Antibody variants against a carrier domain-containing protein

A methionine at the very start of the target chain marks this site, lying near two leucines and the chain's opposite end. The target is a carrier domain-containing protein from Pseudomonadota, possibly one domain of it, and the binder is an antibody Fv. All structures and outcomes here are computed, not measured.

Target: MSRDTLRDTVTDAILAVAPEADLDALPPGRPWREQLEIDSFDFLNILVDLEKRLGVSVPESDYHELETLQGLLDYLERRLTG

Starting design: VH: QVQLQESGPGLVKPSETLSLTCTVSGFSVNEYVWHWVRQAPGKGLEWLGVIISDGKTDYNTPFTSRLTISVDTSKNQFSLKLSSVTAADTAVYYCARLHDGFLDHWGQGTLVTVSS VL: EIVLTQSPDFQSVTPKEKVTITCRASQSVGDNLHWYQQKPDQSPKLLIKHASTLASGIPSRFSGSGSGTDFTLTINSLEAEDAATYYCQQMDLFLITFGQGTKLEIK

Predicted starting complex, target first:
């Protein structure tokens, strides 16, 4: 599984909640939830969806690592590699 | 409770296609990450491949030209097809679910013998 | 590809003794290393997850340690039912590799 496939999977999970988002235009180092107007309930639904897609369960103590899109991708890659 | 059950022919002729299914209960097969693993008699565990919920697959390098893993949502199953088999493909085949980097549920395994 | 090398391949052991099995990864896997027990004619069973956390229902005589490249499975006071083959496993972006296995037999 490539890192591009991971990015596609994360993109699909976000777009399921925010289908009109232009993720290519989103700055990867900026808070993605504020940019896409994703509330806390939608955020939790995205994490549940990612657990089903990737087999990664994110504990609440790690949520601070997920504020930027790059942070989310880096976190998931770390959980999937070590 | 989650259960995985492998099924398929126990005997396959050389050069033909080995075809197995894993029936999933307790979860939806189109969710989660599913793996196939095999074990030749007296040998260690050998990872074959993975399918994730959107149907994307990846295969262990020696099998990339012969292996297909797929999902049948209507039967809650995922499947393995291994083409052009030889006696070296004789093994117990296991299906399994991935969780947090480890395989937390395994099927009971099914022996497939490749013989004339 | 990350290669896992276990040691020893085989060990004949006496009940009540301490047994140590090692797994070495060809490159760092952090703590993303897991141990399975497989008894004859059975499926592998998860024993230890993330290097050191016991799986549910596993007796406390089993323990795991290590991080990075060097990992150890310990059975502290071996019982006859612990005669089995033990495998370490890692994952890198869904690509799984297993160690070659360590078979324990009771003397």
């Amino acid at each position: 599984m490539s890192r591009d496939t991971l990015r596609d999977t994360v993109t699909d999970a976000i777009l399921a909640v925010a289908p009109e988002a232009d993720l290519d235009a989103l700055p990867p180092g900026r808070p993605w939830r504020e940019q896409l107007e994703i509330d806390s309930f939608d955020f939790l639904n995205i994490l549940v969806d990612l657990e089903k897609r990737l087999g990664v369960s994110v504990p609440e103590s790690d949520y601070h690592e997920l504020e930027t899109l790059q942070g989310l991708l880096d976190y998931l890659e770390r959980r999937l590699t070590g | 409770q989650v259960q995985l059950q492998e099924s398929g022919p126990g005997l396959v002729k050389p050069s033909e296609t080995l075809s197995l299914t894993c029936t999933v209960s307790g979860f939806s097969v189109n969710e989660y990450v599913w793996h196939w693993v095999r074990q030749a008699p007296g040998k260690g565990l050998e990872w074959l491949g993975v399918i994730i919920s959107d149907g994307k697959t990846d295969y262990n390098t020696p099998f990339t030209s012969r292996l297909t893993i797929s999902v049948d949502t209507s039967k809650n199953q995922f499947s393995l097809k291994l083409s052009s088999v030889t006696a070296a493909d004789t093994a117990v085949y296991y299906c399994a679910r991935l969780h947090d980097g480890f395989l937390d549920h395994w099927g009971q395994g099914t022996l497939v013998t490749v013989s004339s | 590809e990350i290669v896992l090398t276990q040691s020893p391949d085989f060990q004949s052991v006496t009940p009540k003794e301490k047994v140590t099995i090692t797994c070495r990864a060809s490159q760092s896997v952090g703590d993303n290393l897991h141990w399975y027990q497989q008894k004859p004619d059975q499926s592998p069973k998860l024993l230890i997850k993330h290097a050191s956390t016991l799986a549910s229902g596993i007796p406390s005589r089993f323990s795991g340690s290590g991080s990075g490249t060097d990992f150890t499975l310990t059975i502290n006071s071996l019982e006859a039912e612990d005669a089995a083959t033990y495998y370490c496993q890692q994952m890198d972006l869904f690509l799984i590799t297993f160690g070659q296995g360590t078979k324990l037999e009771i003397k």

Antibody residues are marked HC (heavy chain) or LC (light chain), and unmarked residues are the target's. Numbering is sequential along each chain. The starting design is the first running best.

Variant 1. Q: What does LC V29I/L93V do? LC Val29 grazes Thr81 and Gly82, while LC Leu93 rests against Met1, Leu80 and Thr81 and shares a backbone hydrogen bond with Leu80. A: It comes out behind in the prediction, with no reliable pose. Shortening LC Leu93 may cost packing, though neither mutation is tested alone.

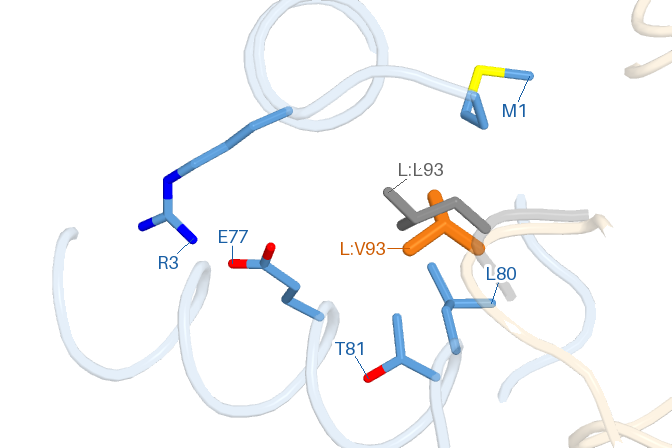
LC L93V near Met1, Leu80 and Thr81, with the old side chain gray, the new one orange and target residues blue. Each close-up shows one of several predicted models, with close polar atoms joined by dashes; the text follows the consensus of the predictions, so the two can differ.

Variant 2. Q: How does HC Y32R/D58P with LC V29L fare? HC Tyr32 lies against Lys52 and HC Asp58 against Met1, each hydrogen-bonding to its partner's backbone. LC Val29 skims Thr81 and Gly82. A: The prediction puts it behind. Its placement is uncertain, but arginine may repel Lys52, and proline cannot replace aspartate's side-chain hydrogen bond.

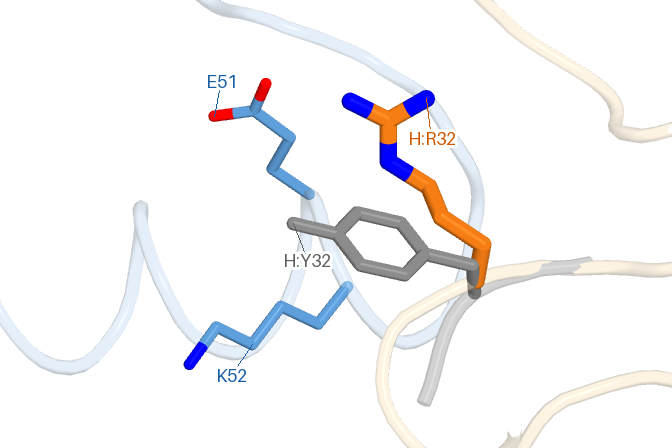
HC Y32R near Glu51 and Lys52, overlaid on the earlier pose.

Variant 3. Q: What about HC D58L alone, replacing the aspartate that holds Met1? A: This variant comes out behind and is not docked with confidence. A polar group for Met1's backbone probably matters more here than added hydrophobic surface.

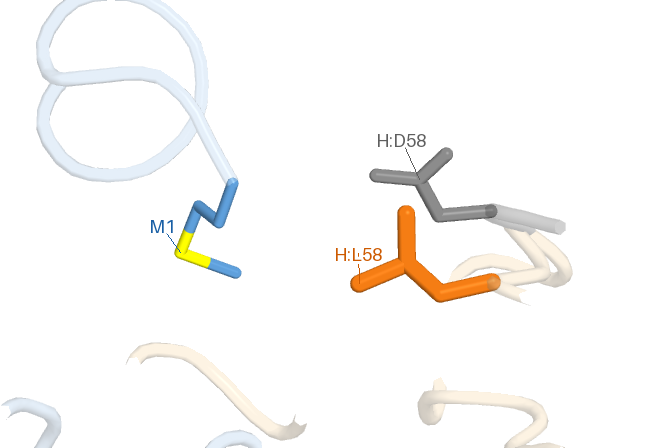
HC D58L beside Met1.

Variant 4. Q: What follows from HC D100S with LC D92W/L93Y? HC Asp100 hydrogen-bonds to the Gly55 and Ser57 backbones and forms a salt bridge with Arg79. LC Asp92 brushes Leu80 and Thr81, which LC Leu93 contacts along with Met1. A: It falls behind in the prediction. No dependable pose emerges; serine may be too short to reach Arg79, or the rings too bulky.

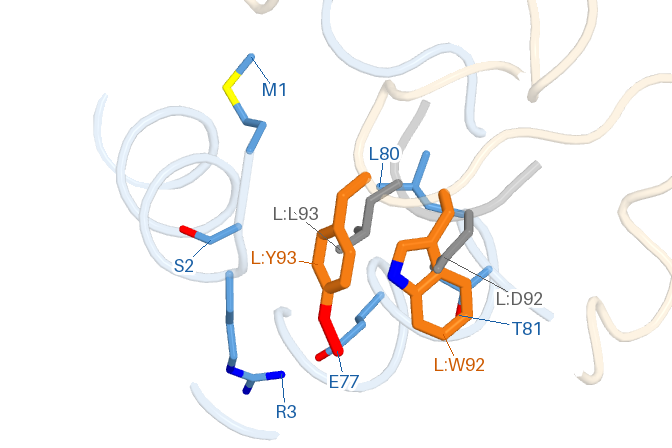
LC D92W/L93Y near Met1, Leu80 and Thr81.

Variant 5. Q: How does HC I52L/H99Y compare? HC Ile52 contacts Met1, and HC His99 only just reaches Glu51 and Gly55. A: It comes out far ahead in the prediction and becomes the running best. HC Leu52 keeps the Met1 contact, while HC Tyr99 packs against Glu51 and Gly55 and hydrogen-bonds to Glu51. Tyrosine's longer reach and hydroxyl plausibly explain the gain, although the leucine may contribute.

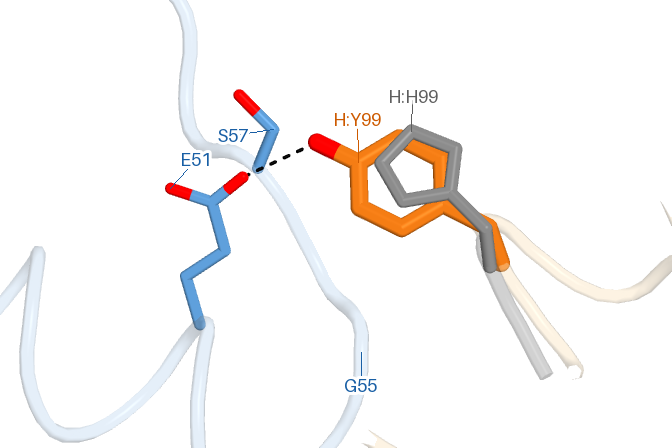
HC H99Y with Glu51, Gly55 and Ser57.

Variant 6. Q: What does HC Y32Q/L52Y do? HC Tyr32 now contacts Glu51 and bonds to Lys52's backbone, and HC Leu52 meets Met1. A: The prediction leaves it far behind, without a settled pose. Tyrosine may crowd Met1, and glutamine gives up an aromatic packing surface.

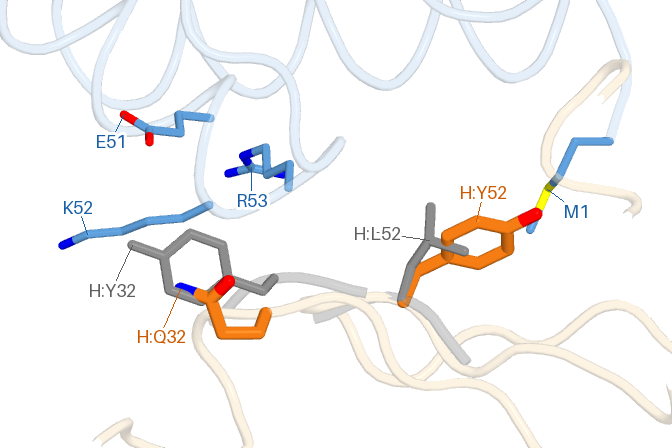
HC Y32Q/L52Y near Met1, Glu51 and Lys52, overlaid on the earlier pose.

Variant 7. Q: What about HC E31D, shortening the glutamate that leans on Lys52 and forms a salt bridge with it? A: It comes out behind. Both contacts survive, but HC Tyr32 loses its backbone bond to Lys52 and HC Tyr99 its packing against Gly55. Keeping the bridge with a shorter side chain may pull nearby loops out of position.

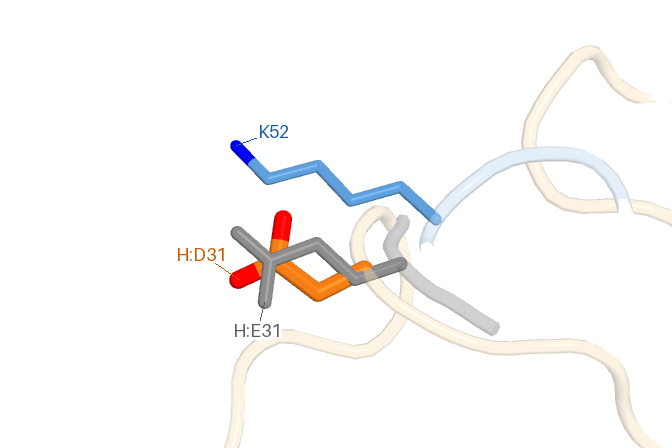
HC E31D beside Lys52.

Variant 8. Q: How does HC S53D fare, where the serine lightly touches Lys52 and Arg53? A: It lands far behind in the prediction, with no trustworthy pose. The contacts do not explain this, since the nearby positive charges would seem to suit an acid.

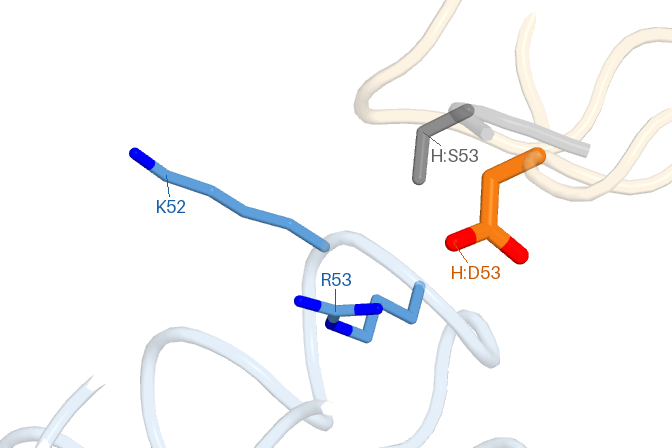
HC S53D near Lys52 and Arg53.

Variant 9. Q: What follows from LC V29E, where the valine grazes Thr81 and Gly82? A: This comes out ahead and is the new running best. LC Glu29 packs against Gly82, LC Asn32 gains a hydrogen bond to Arg78's backbone, and LC Met91 gains a backbone bond with Gly82. The mutation may help the light-chain loops settle around the target's tail.

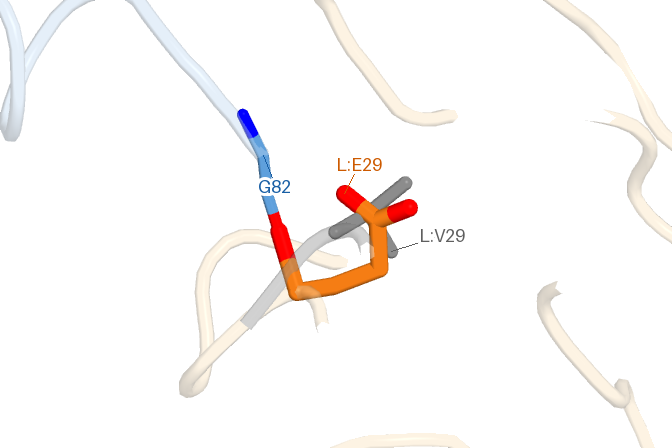
LC V29E beside Gly82.

Variant 10. Q: How does HC V33Y/Y99L with LC G30S compare? HC Val33 sits against Leu54, HC Tyr99 engages Glu51 and Gly55, and LC Gly30 brushes Gly82. A: The prediction places it far behind, and its pose is unresolved. Leucine cannot keep the hydrogen bond to Glu51, and a ring may not fit beside Leu54, but the effects cannot be separated.

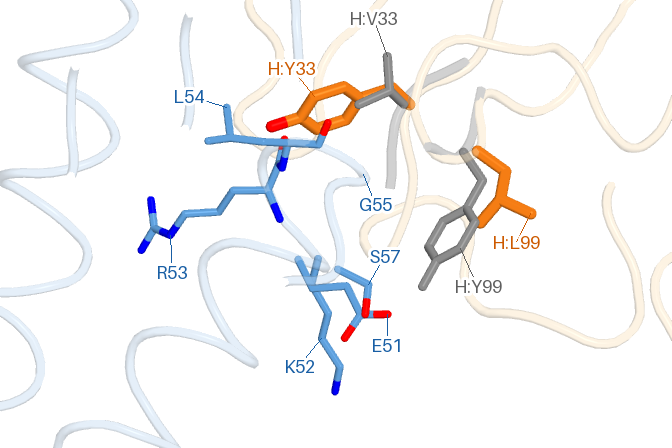
HC V33Y/Y99L near Glu51, Leu54 and Gly55, overlaid on the earlier pose.

Variant 11. Q: What does HC L98I/D100N with LC M91Q do? HC Leu98 has no consistent target contact, HC Asp100 bonds to Gly55's backbone and pairs with Arg79, and LC Met91 contacts Leu80 and Gly82's backbone. A: It comes out ahead, and all three mutations join the running best. HC Asn100 keeps the Gly55 bond and hydrogen-bonds to Arg79 and to Ser57's side chain and backbone. HC Ile98 grazes Gly55, and LC Gln91 retains the methionine's contacts. LC Ser28 and LC Gln90 now reach Gly82, while packing is lost between HC Lys56 and Thr5, LC Glu29 and Gly82, and LC Leu93 and Met1. An amide that both donates and accepts hydrogen bonds may repay the lost salt bridge, though no mutation can be credited alone.

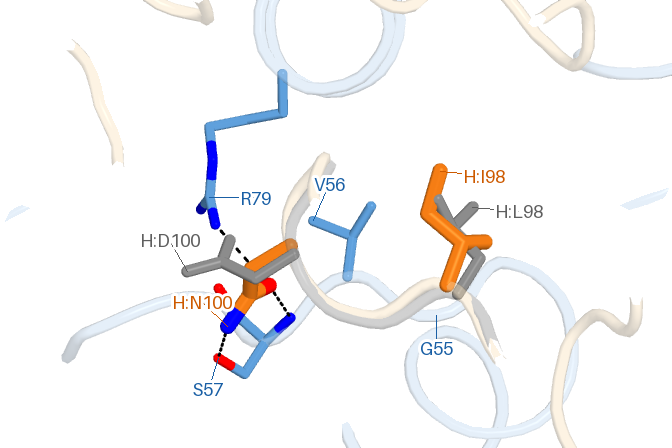
HC L98I/D100N with Gly55, Ser57 and Arg79.

Variant 12. Q: What about HC E31W/K56I with LC Q91V? HC Glu31 pairs with Lys52, HC Lys56 now rests on Met1, and LC Gln91 contacts Leu80 and Gly82. A: This one comes out far behind and cannot be placed reliably. Losing the Lys52 salt bridge is one possible cause, and poor fit of the branched side chains is another.

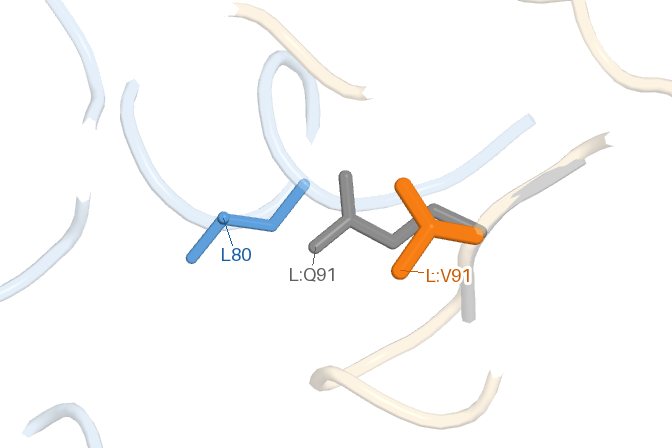
LC Q91V beside Leu80, overlaid on the earlier pose.

Variant 13. Q: How does HC L52W/D58T fare? Both old residues touch Met1, and HC Asp58 also bonds to its backbone. A: It falls far behind in the prediction, with no convincing pose. Tryptophan may be too large beside Met1, and threonine may miss the hydrogen bond.

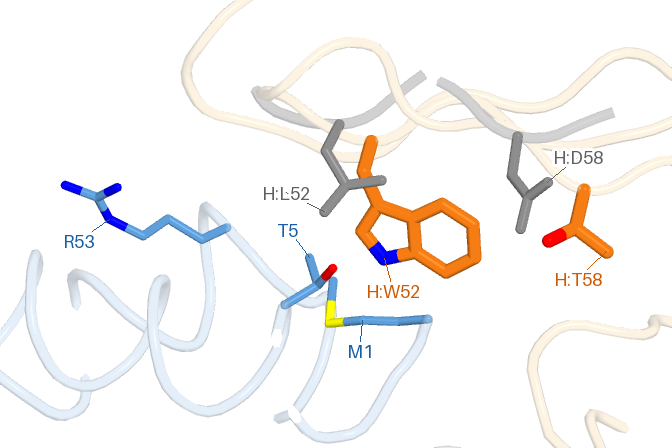
HC L52W/D58T near Met1, Thr5 and Arg53.

Variant 14. Q: What follows from LC E29V/G30S/L93G? LC Glu29 and LC Gly30 share backbone bonds with Gly82, while LC Leu93 touches Ser2 and bonds to Leu80's backbone. A: The prediction has it far behind, its docking uncertain. These bonds need no particular side chain, so altered loop shape or lost leucine packing may be responsible.

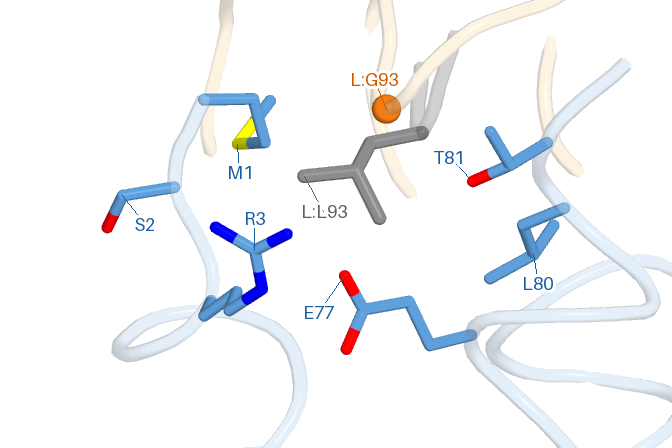
LC L93G near Met1, Ser2 and Leu80, overlaid on the earlier pose.

Variant 15. Q: How does HC K56Y/N100F compare? HC Lys56 contacts Met1, and HC Asn100 hydrogen-bonds to Gly55, Ser57 and Arg79. A: It comes out far behind, lacking a reliable pose. Phenylalanine cannot make the amide's hydrogen bonds, which probably hurts, and either ring could add crowding.

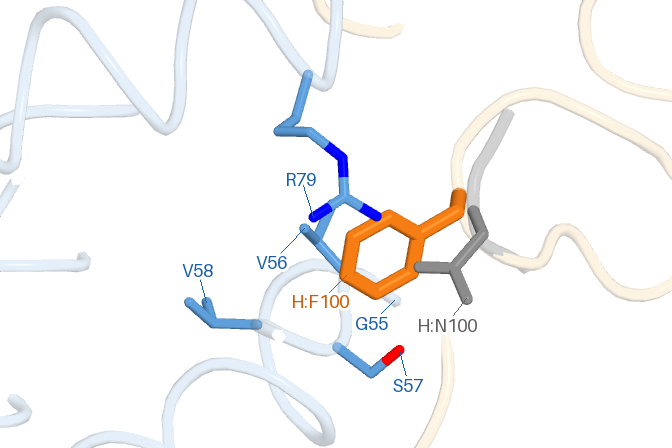
HC N100F near Gly55, Ser57 and Arg79, overlaid on the earlier pose.

The best design overall is variant 11, carrying HC I52L/L98I/H99Y/D100N and LC V29E/M91Q. It comes out far ahead of the start in the prediction, with a confidently modelled interface.

Final design: VH: QVQLQESGPGLVKPSETLSLTCTVSGFSVNEYVWHWVRQAPGKGLEWLGVILSDGKTDYNTPFTSRLTISVDTSKNQFSLKLSSVTAADTAVYYCARIYNGFLDHWGQGTLVTVSS VL: EIVLTQSPDFQSVTPKEKVTITCRASQSEGDNLHWYQQKPDQSPKLLIKHASTLASGIPSRFSGSGSGTDFTLTINSLEAEDAATYYCQQQDLFLITFGQGTKLEIK

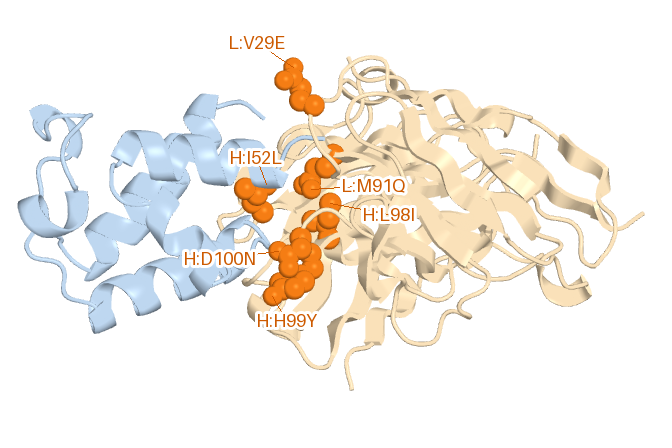
The final complex, with the target pale blue, the binder pale orange and side chains that differ from the start as orange spheres.

The predictions favor hydrophobic cover for Met1, Leu54 and Leu80, supplied by HC Val33, HC Leu52 and LC Phe94, with polar partners around it. These are HC Asp58 for Met1's backbone, the longer acid HC Glu31 for Lys52, HC Tyr99 for Glu51, and the amide of HC Asn100 for Ser57 and Arg79. The last two are supported only in combination with other mutations. The tail ending at Gly82 is held largely through its backbone, by light-chain loops containing LC Glu29, LC Gly30, LC Gln91 and LC Leu93.

Single mutations argue against aspartate at HC 31 or HC 53 and leucine at HC 58. Combined mutations suggest, less firmly, avoiding large rings at HC 33, HC 52 and HC 100, and keeping HC Tyr32, LC Gly30 and LC Leu93.